Client: This site mixes charged side chains, exposed backbone and aromatic rings, so a binder has to cover greasy surfaces without stranding the polar groups beside them. The target is a DUF4468 domain-containing protein from Sphingobacterium thalpophilum, and the binder is a 70-residue minibinder.

Target sequence: MKTLLTSIYFIVFLGFTMQSQAQTKEETIGWLKEKLSNNIMGRHNDPERFTEIRLMSVDEYKIVFVFKFKNYANEMKNMKEVLPISISSIDENGHFKYSDKVCQTTYDGNTKFENMSWLTIAPLEENIRARIEKALKHLTSIRPKIQETF

Starting binder: SITREEIKEIAEKNQMMPPFLDELLKALDSGDKEVARKLIESAKQQLAEAKSPNTKKNLKLAIEIFKRML

Computed backbone of the complex, before any changes:
Amino acid sequence: MKTLLTSIYFIVFLGFTMQSQAQTKEETIGWLKEKLSNNIMGRHNDPERFTEIRLMSVDEYKIVFVFKFKNYANEMKNMKEVLPISISSIDENGHFKYSDKVCQTTYDGNTKFENMSWLTIAPLEENIRARIEKALKHLTSIRPKIQETF
Amino acid sequence: SITREEIKEIAEKNQMMPPFLDELLKALDSGDKEVARKLIESAKQQLAEAKSPNTKKNLKLAIEIFKRML
């Protein structure tokens, strides 16, 4: 009796743990999609330069945005930014900060890797920068690691 | 006239966005004063339409730098 009951608890615990982690991942991604769509902007104090910002995707490894940027020649440039989920921090100006040059920014077809995003989190909701940082760090902690092959 | 190092220093002090720094350096590296004149004209048009004080400040700064390429 005790051996069978112990085995049932173990199976129920394993099932609950696996189901809870899967829902937490999808719930966190869903929350991030909503908050990133509603609270993204270009660099602080220059919003006229950044237009048509669209969130293309969020998964457990990266966030993808596309947008337009107006240069001094009055040309609208096509921009793409790929933001790894594994951040160092969201800084006081709302930038995604990284310890390595892993933030990918494509300016009109030319790609560079930097340790800081061009796009920023606008402070439009209470503590939104800290809340997004916490969600990104949570997602990092529960996701499968990418196998290094090089 | 103005050097690459001077442009980089001004950009750093004013927290200029990287694409703007790239645009200033590209104009300097072209060696073509007509490129600088066209950029001044475009930036002045944008300045006349700008609404944000910081956007106006950045445009005035860019115009000053482009003029120093002439």

Consultant: In the starting model, the binder's Met17 and Pro19 lie against the target's Phe69, with Phe50, Tyr107 and Trp118 close by. Helices 2, 3 and 4 surround the target's Tyr72 loop, and the start of helix 4 meets its Asp46 and Glu48. All structures and binding effects here are computed, and none has been tested experimentally.

Client: Can you tell me whether changing the binder's Phe20 to Ser improves predicted affinity?

Consultant: Yes, predicted affinity improves. On helix 2, Phe20 lies against the target's Arg49, Phe69 and Tyr72. Serine gives up Phe69, keeps Tyr72 and hydrogen-bonds to Arg49, which plausibly suits that charged side chain better. Helix 4 also adjusts, gaining bonds to the target's His44 and Glu48 backbone while losing one to Asp46. Ser20 carries forward.

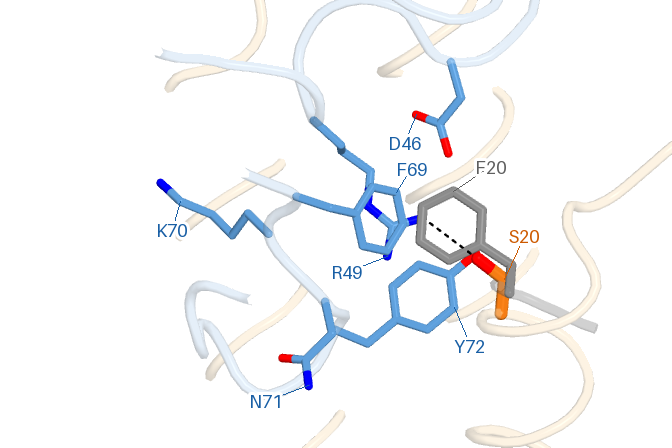
Phe20 to Ser near the target's Arg49, Phe69 and Tyr72, with the old side chain gray, the new one orange and target residues blue. The close-ups each come from a single predicted structure, whose polar contacts are dashed; the text goes by what most predictions agree on, which may be fewer bonds.

Client: True or false: with Ala62 to Leu, the binder is predicted to bind less well than the best design so far.

Consultant: True, much less well. Ala62 on helix 4 touches the target's Tyr72, and the mutant has no reliable modeled placement. Probably the space beside the ring fits a methyl group and little more.

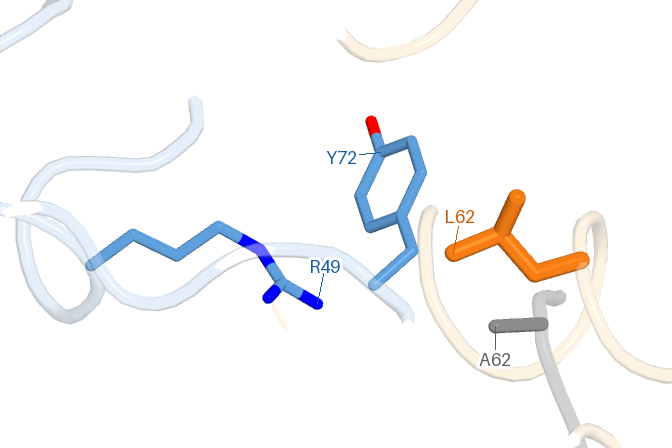
Ala62 to Leu beside the target's Arg49 and Tyr72.

Client: Is the Phe66 to Leu mutant predicted to bind more strongly?

Consultant: No, it appears comparable. Phe66, further along helix 4, reaches the target's Tyr72, while leucine makes no consistent contact. The binder's Leu24 now meets that ring, perhaps compensating. Phe66 stays.

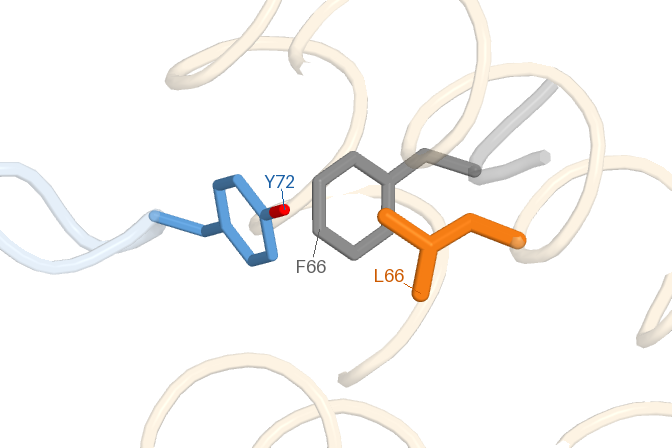
Phe66 to Leu near the target's Tyr72.

Client: Does Ser42 to Ile improve or worsen predicted binding?

Consultant: It worsens it greatly. Ser42 on helix 3 touches the target's Ala73 and hydrogen-bonds to the backbone of Tyr72 and Asn74. The mutant's position on the target is uncertain, but a branched hydrocarbon likely crowds a loop that serine can approach closely.

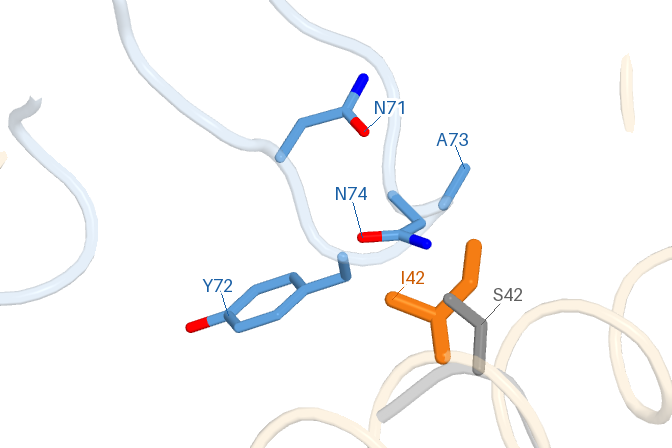
Ser42 to Ile, overlaid on the earlier design's pose, beside the target's Tyr72, Ala73 and Asn74.

Client: True or false: Ser52 to Tyr would boost predicted affinity.

Consultant: False; it stays level. This loop residue bonds to the target's Glu48 through its backbone, which tyrosine can do equally well. The ring adds contact with the target's Pro47 for no clear benefit, so Ser52 remains.

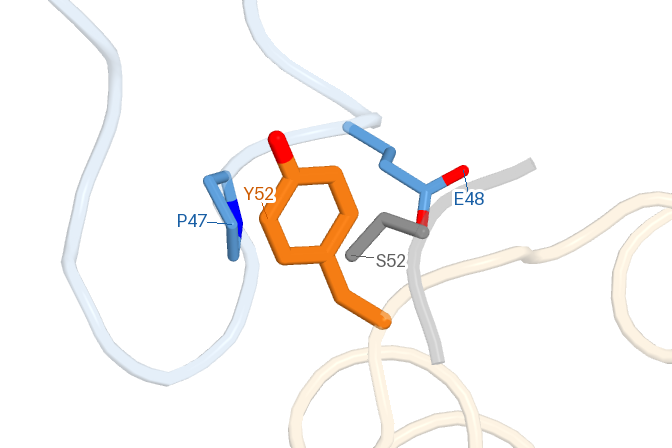
Ser52 to Tyr beside the target's Pro47 and Glu48.

Client: Does the mutant with both Gln15 to Glu and Lys51 to His bind more tightly in the model than the best design so far?

Consultant: Yes, it is predicted to bind more tightly. Both are loop residues. Glu15 keeps the backbone bonds to the target's Arg43 and Asn45 and adds a hydrogen bond to His44, a reasonable partner for a carboxylate. His51 retains the backbone bond to the target's Glu48. The new bond may help, but neither mutation is tested alone, so both carry forward with shared credit.

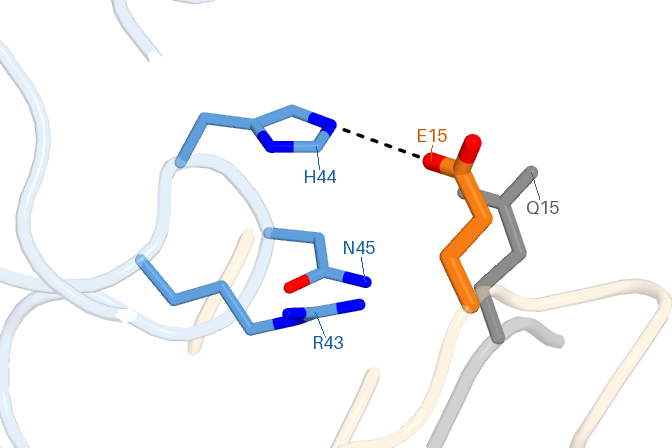
Gln15 to Glu beside the target's Arg43, His44 and Asn45.

Client: I'd like to know whether Ala43 to Leu improves predicted affinity.

Consultant: No, it holds steady. Ala43 on helix 3 only grazes the target's Tyr72, and leucine makes fuller contact. However, the binder's Ser42 loses its contacts with Ala73 and Asn74, and its Asn58 loses a bond to Arg49. The changes may cancel, and Ala43 stays.

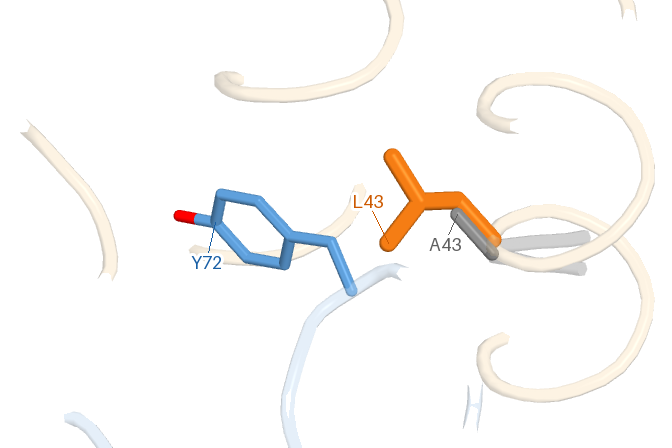
Ala43 to Leu next to the target's Tyr72.

Client: True or false: with Asn54 to Leu, modeled binding falls below the best design so far.

Consultant: True, it is predicted to bind less well. Asn54 on helix 4 rests against the target's Asn45 and hydrogen-bonds to the His44 backbone. Leucine preserves the touch but cannot make the bond, which probably explains the drop despite contacts gained elsewhere.

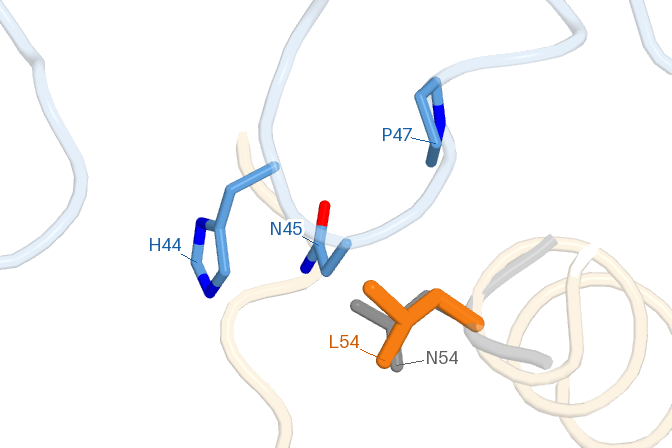
Asn54 to Leu near the target's His44, Asn45 and Pro47.

Client: Is the Leu24 to Val mutant expected to bind more strongly?

Consultant: No, it looks comparable. The shorter side chain on helix 2 largely withdraws from the target's Tyr72. The binder's Ser20 gains hydrogen bonds while Ser42 loses its own, so the interface seems to absorb the change. Leu24 is kept.

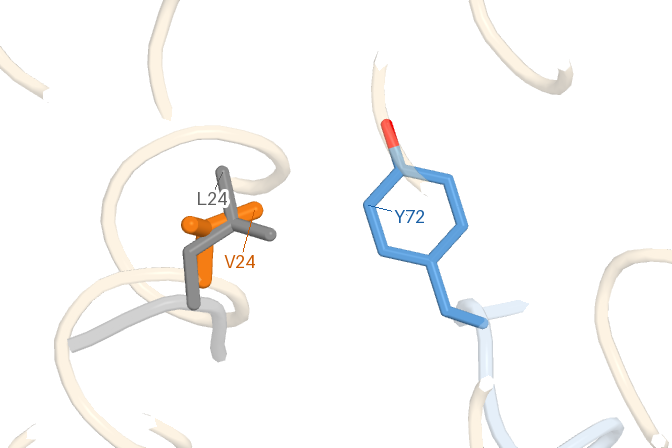
Leu24 to Val near the target's Tyr72.

Client: Can you tell me whether Glu23 to Ala improves or worsens modeled binding?

Consultant: It worsens it sharply. Glu23 on helix 2 forms a salt bridge with the target's Arg49, lies along Asn71 and Tyr72, and hydrogen-bonds to the Tyr72 backbone. The mutant yields no trustworthy complex, presumably because alanine has neither the reach nor the polar tip to engage that loop.

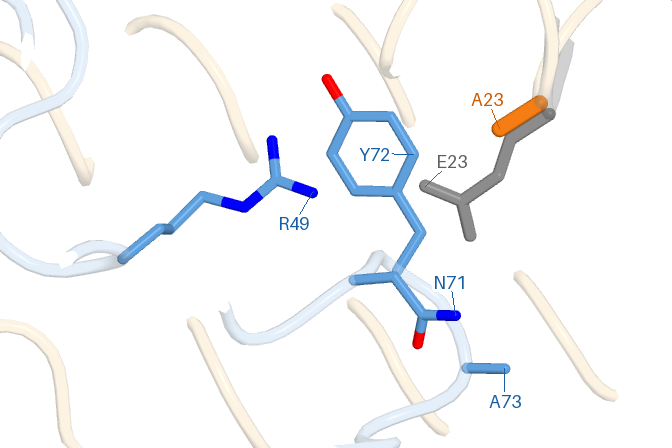
Glu23 to Ala, overlaid on the earlier pose, near the target's Arg49, Asn71 and Tyr72.

Client: True or false: Ser20 to Ala together with Gln46 to Phe would raise computed affinity.

Consultant: False; it falls steeply, and the model cannot place the binder with confidence. Alanine lacks the hydroxyl that bonds to the target's Arg49. On helix 3, phenylalanine replaces an amide that bonds to the target's Asn71 and Tyr72 backbone with a bulky, nonpolar ring. Either or both could be responsible.

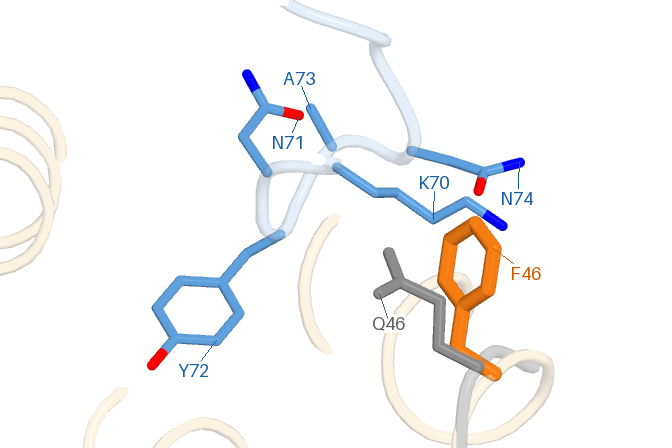
Gln46 to Phe, overlaid on the earlier pose, beside the target's Lys70, Asn71 and Tyr72.

Client: Is Thr55 to His predicted to bind more tightly than the best design so far?

Consultant: No, predicted binding is weaker. Thr55 on helix 4 sits against the target's Glu48 and bonds to its backbone. Histidine bonds to the Glu48 side chain instead and extends to Arg49, while the binder's Asn58 loses its bond to that arginine. The larger ring seems to disturb a close polar fit.

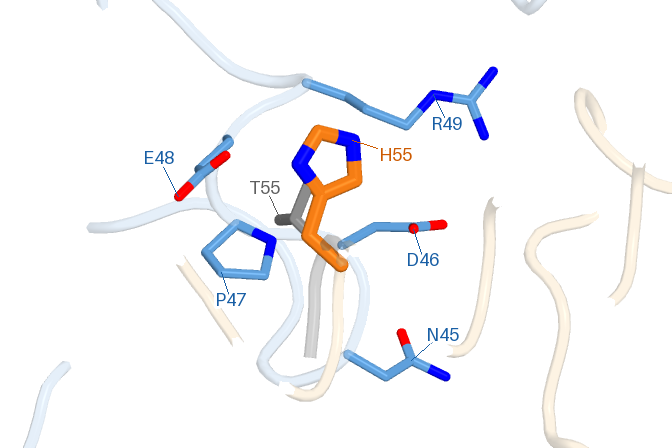
Thr55 to His near the target's Asp46, Glu48 and Arg49.

Client: Does Ser42 to Ile improve predicted affinity now that Glu15 and His51 are present?

Consultant: No, it again drops a long way, with no dependable bound arrangement. Ser42 still bonds to the target's Tyr72 and Asn74 backbone beforehand. Since the Leu24 to Val mutant loses those bonds at no evident cost, isoleucine's bulk is the likelier problem.

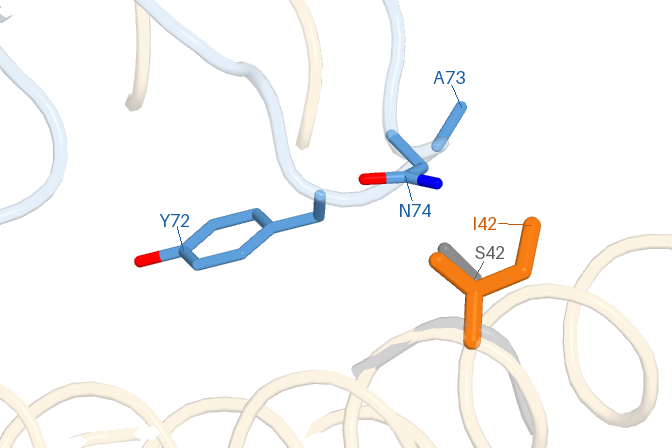
Ser42 to Ile, overlaid on the earlier pose, against the target's Tyr72, Ala73 and Asn74.

Client: True or false: with Glu23 to Gln, the binder is expected to bind less well than the best design so far.

Consultant: False; it is predicted to bind just as well. Glutamine loses the salt bridge to the target's Arg49 but keeps the contacts with Asn71 and Tyr72, including the bond to the backbone. Helix 3 also rearranges its bonds to that loop. Set against alanine, this suggests that length and hydrogen bonding matter more than charge. Glu23 stays.

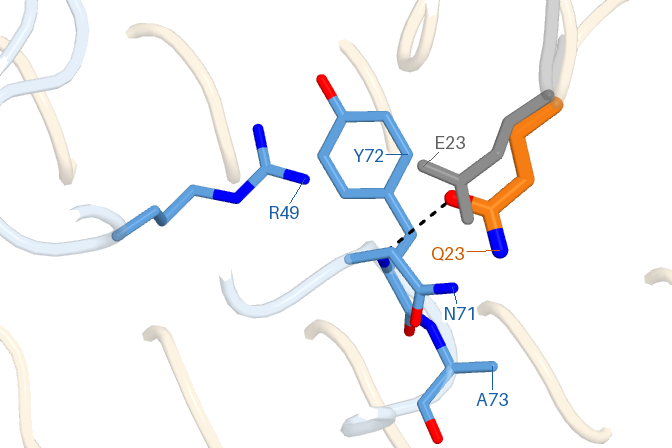
Glu23 to Gln beside the target's Arg49, Asn71 and Tyr72.

Client: Is the mutant with Pro19 to Met and Glu23 to Arg predicted to bind more strongly?

Consultant: No, far more weakly, and its docking is uncertain. Pro19 on helix 2 nestles against the target's Tyr107 and Trp118, where flexible methionine may fit poorly. Arg23 would bring positive charge near the target's Arg49. This pair cannot show which change does the damage.

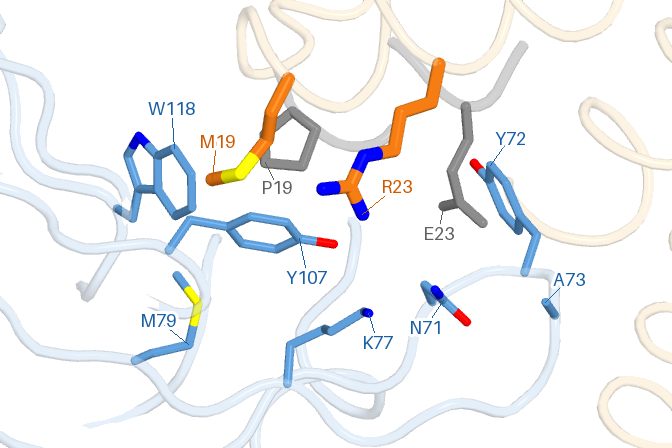
Pro19 to Met and Glu23 to Arg, overlaid on the earlier pose, near the target's Tyr72, Tyr107 and Trp118.

Client: Does Met16 to Glu help or hurt predicted binding?

Consultant: It hurts badly, leaving no credible modeled complex. Met16, in the loop before helix 2, only brushes the target's Arg43, Asn45 and Tyr72, so its contacts don't explain the loss. It may support the loop's shape in a way a charged residue cannot.

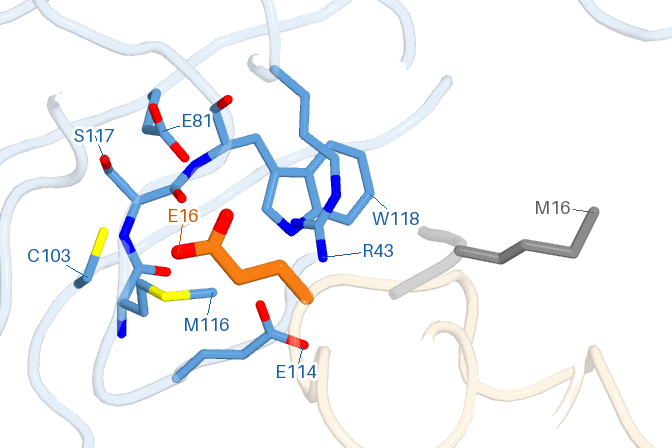
Met16 to Glu, overlaid on the earlier pose, with the target's Arg43, Glu114 and Trp118.

Client: True or false: Leu24 to Met would boost modeled affinity.

Consultant: False; it stays level. Methionine meets the target's Tyr72 much as leucine does. Together with valine, this suggests the position tolerates several hydrophobic shapes. Leu24 remains.

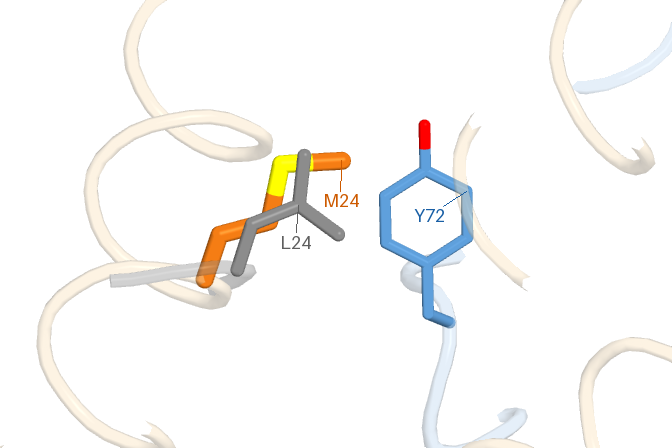
Leu24 to Met beside the target's Tyr72.

Client: Do Glu15 to Asp and Glu23 to Leu give tighter predicted binding than the best design so far?

Consultant: No, predicted binding is much weaker, and no convincing placement emerges. The shorter aspartate might fall short of the target's His44, and leucine's side chain cannot bond to Arg49 or the Tyr72 backbone. The second idea fits the alanine result, though these mutations aren't separated.

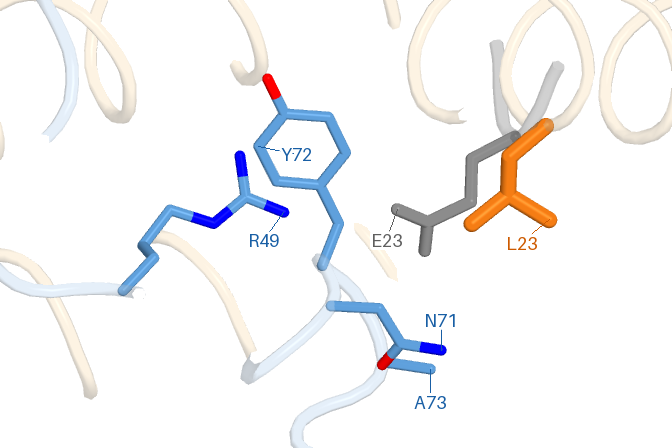
Glu23 to Leu, overlaid on the earlier pose, near the target's Arg49, Asn71 and Tyr72.

Client: Can you tell me whether Leu39 to Tyr improves predicted affinity?

Consultant: Yes, it does. Like leucine, tyrosine on helix 3 lies against the target's Tyr72 and Ala73, and its broader ring may cover them better. The binder's Gln45 and Gln46 gain bonds to the target's Asn74, while Ser42 and Gln46 lose bonds to the loop's backbone. A similar exchange brings no gain with Glu23 to Gln, so the ring is the likelier cause. Tyr39 carries forward.

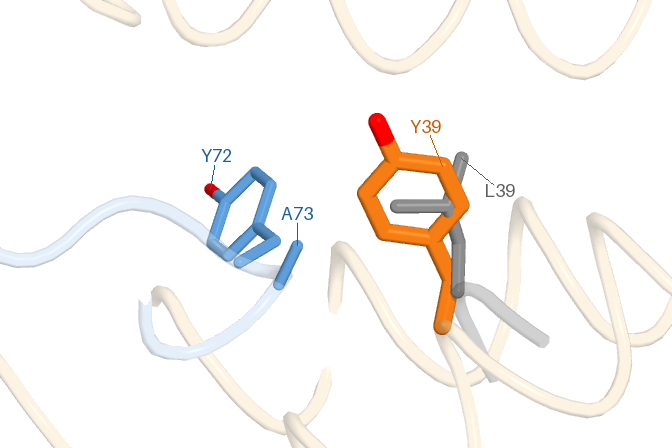
Leu39 to Tyr beside the target's Tyr72 and Ala73.

Client: Which design is best overall?

Consultant: The one combining Gln15 to Glu, Phe20 to Ser, Leu39 to Tyr and Lys51 to His. It is predicted to bind far better than the starting binder, with a confidently modeled interface.

Final binder: SITREEIKEIAEKNEMMPPSLDELLKALDSGDKEVARKYIESAKQQLAEAHSPNTKKNLKLAIEIFKRML

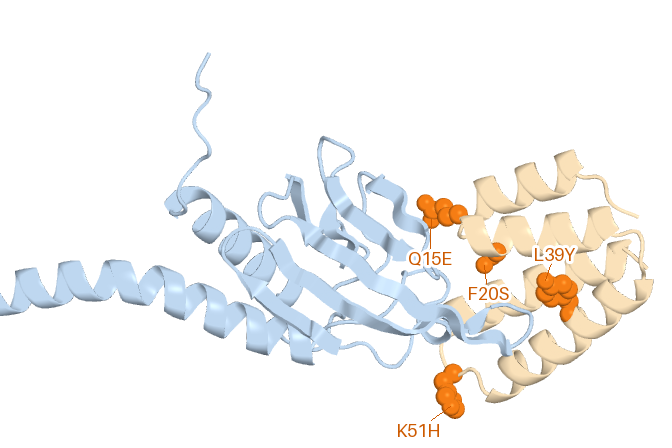
The whole final complex, with the target pale blue, the binder pale orange and side chains that differ from the start as orange spheres.

Client: So what does this target want from a binder?

Consultant: The predictions favor a close fit around the target's Tyr72 loop: an aromatic ring at binder position 39, small residues at 42 and 62, and a long polar side chain, Glu or Gln, at 23. Positions 24, 43, 52 and 66 tolerate the substitutions tried, without gain.

Along the target's stretch from Arg43 to Arg49, they favor hydrogen bonding from Ser20, Asn54 and Thr55, with Glu15 and His51 as a pair. Met17 and Pro19 cover the aromatic patch around the target's Trp118, and Gln46 bonds to its Asn71 and Asn74, though none is tested alone.

They argue against bulk at binder positions 42, 55 and 62, glutamate at 16, and trading the polar groups at 23 or 54 for plain hydrocarbon.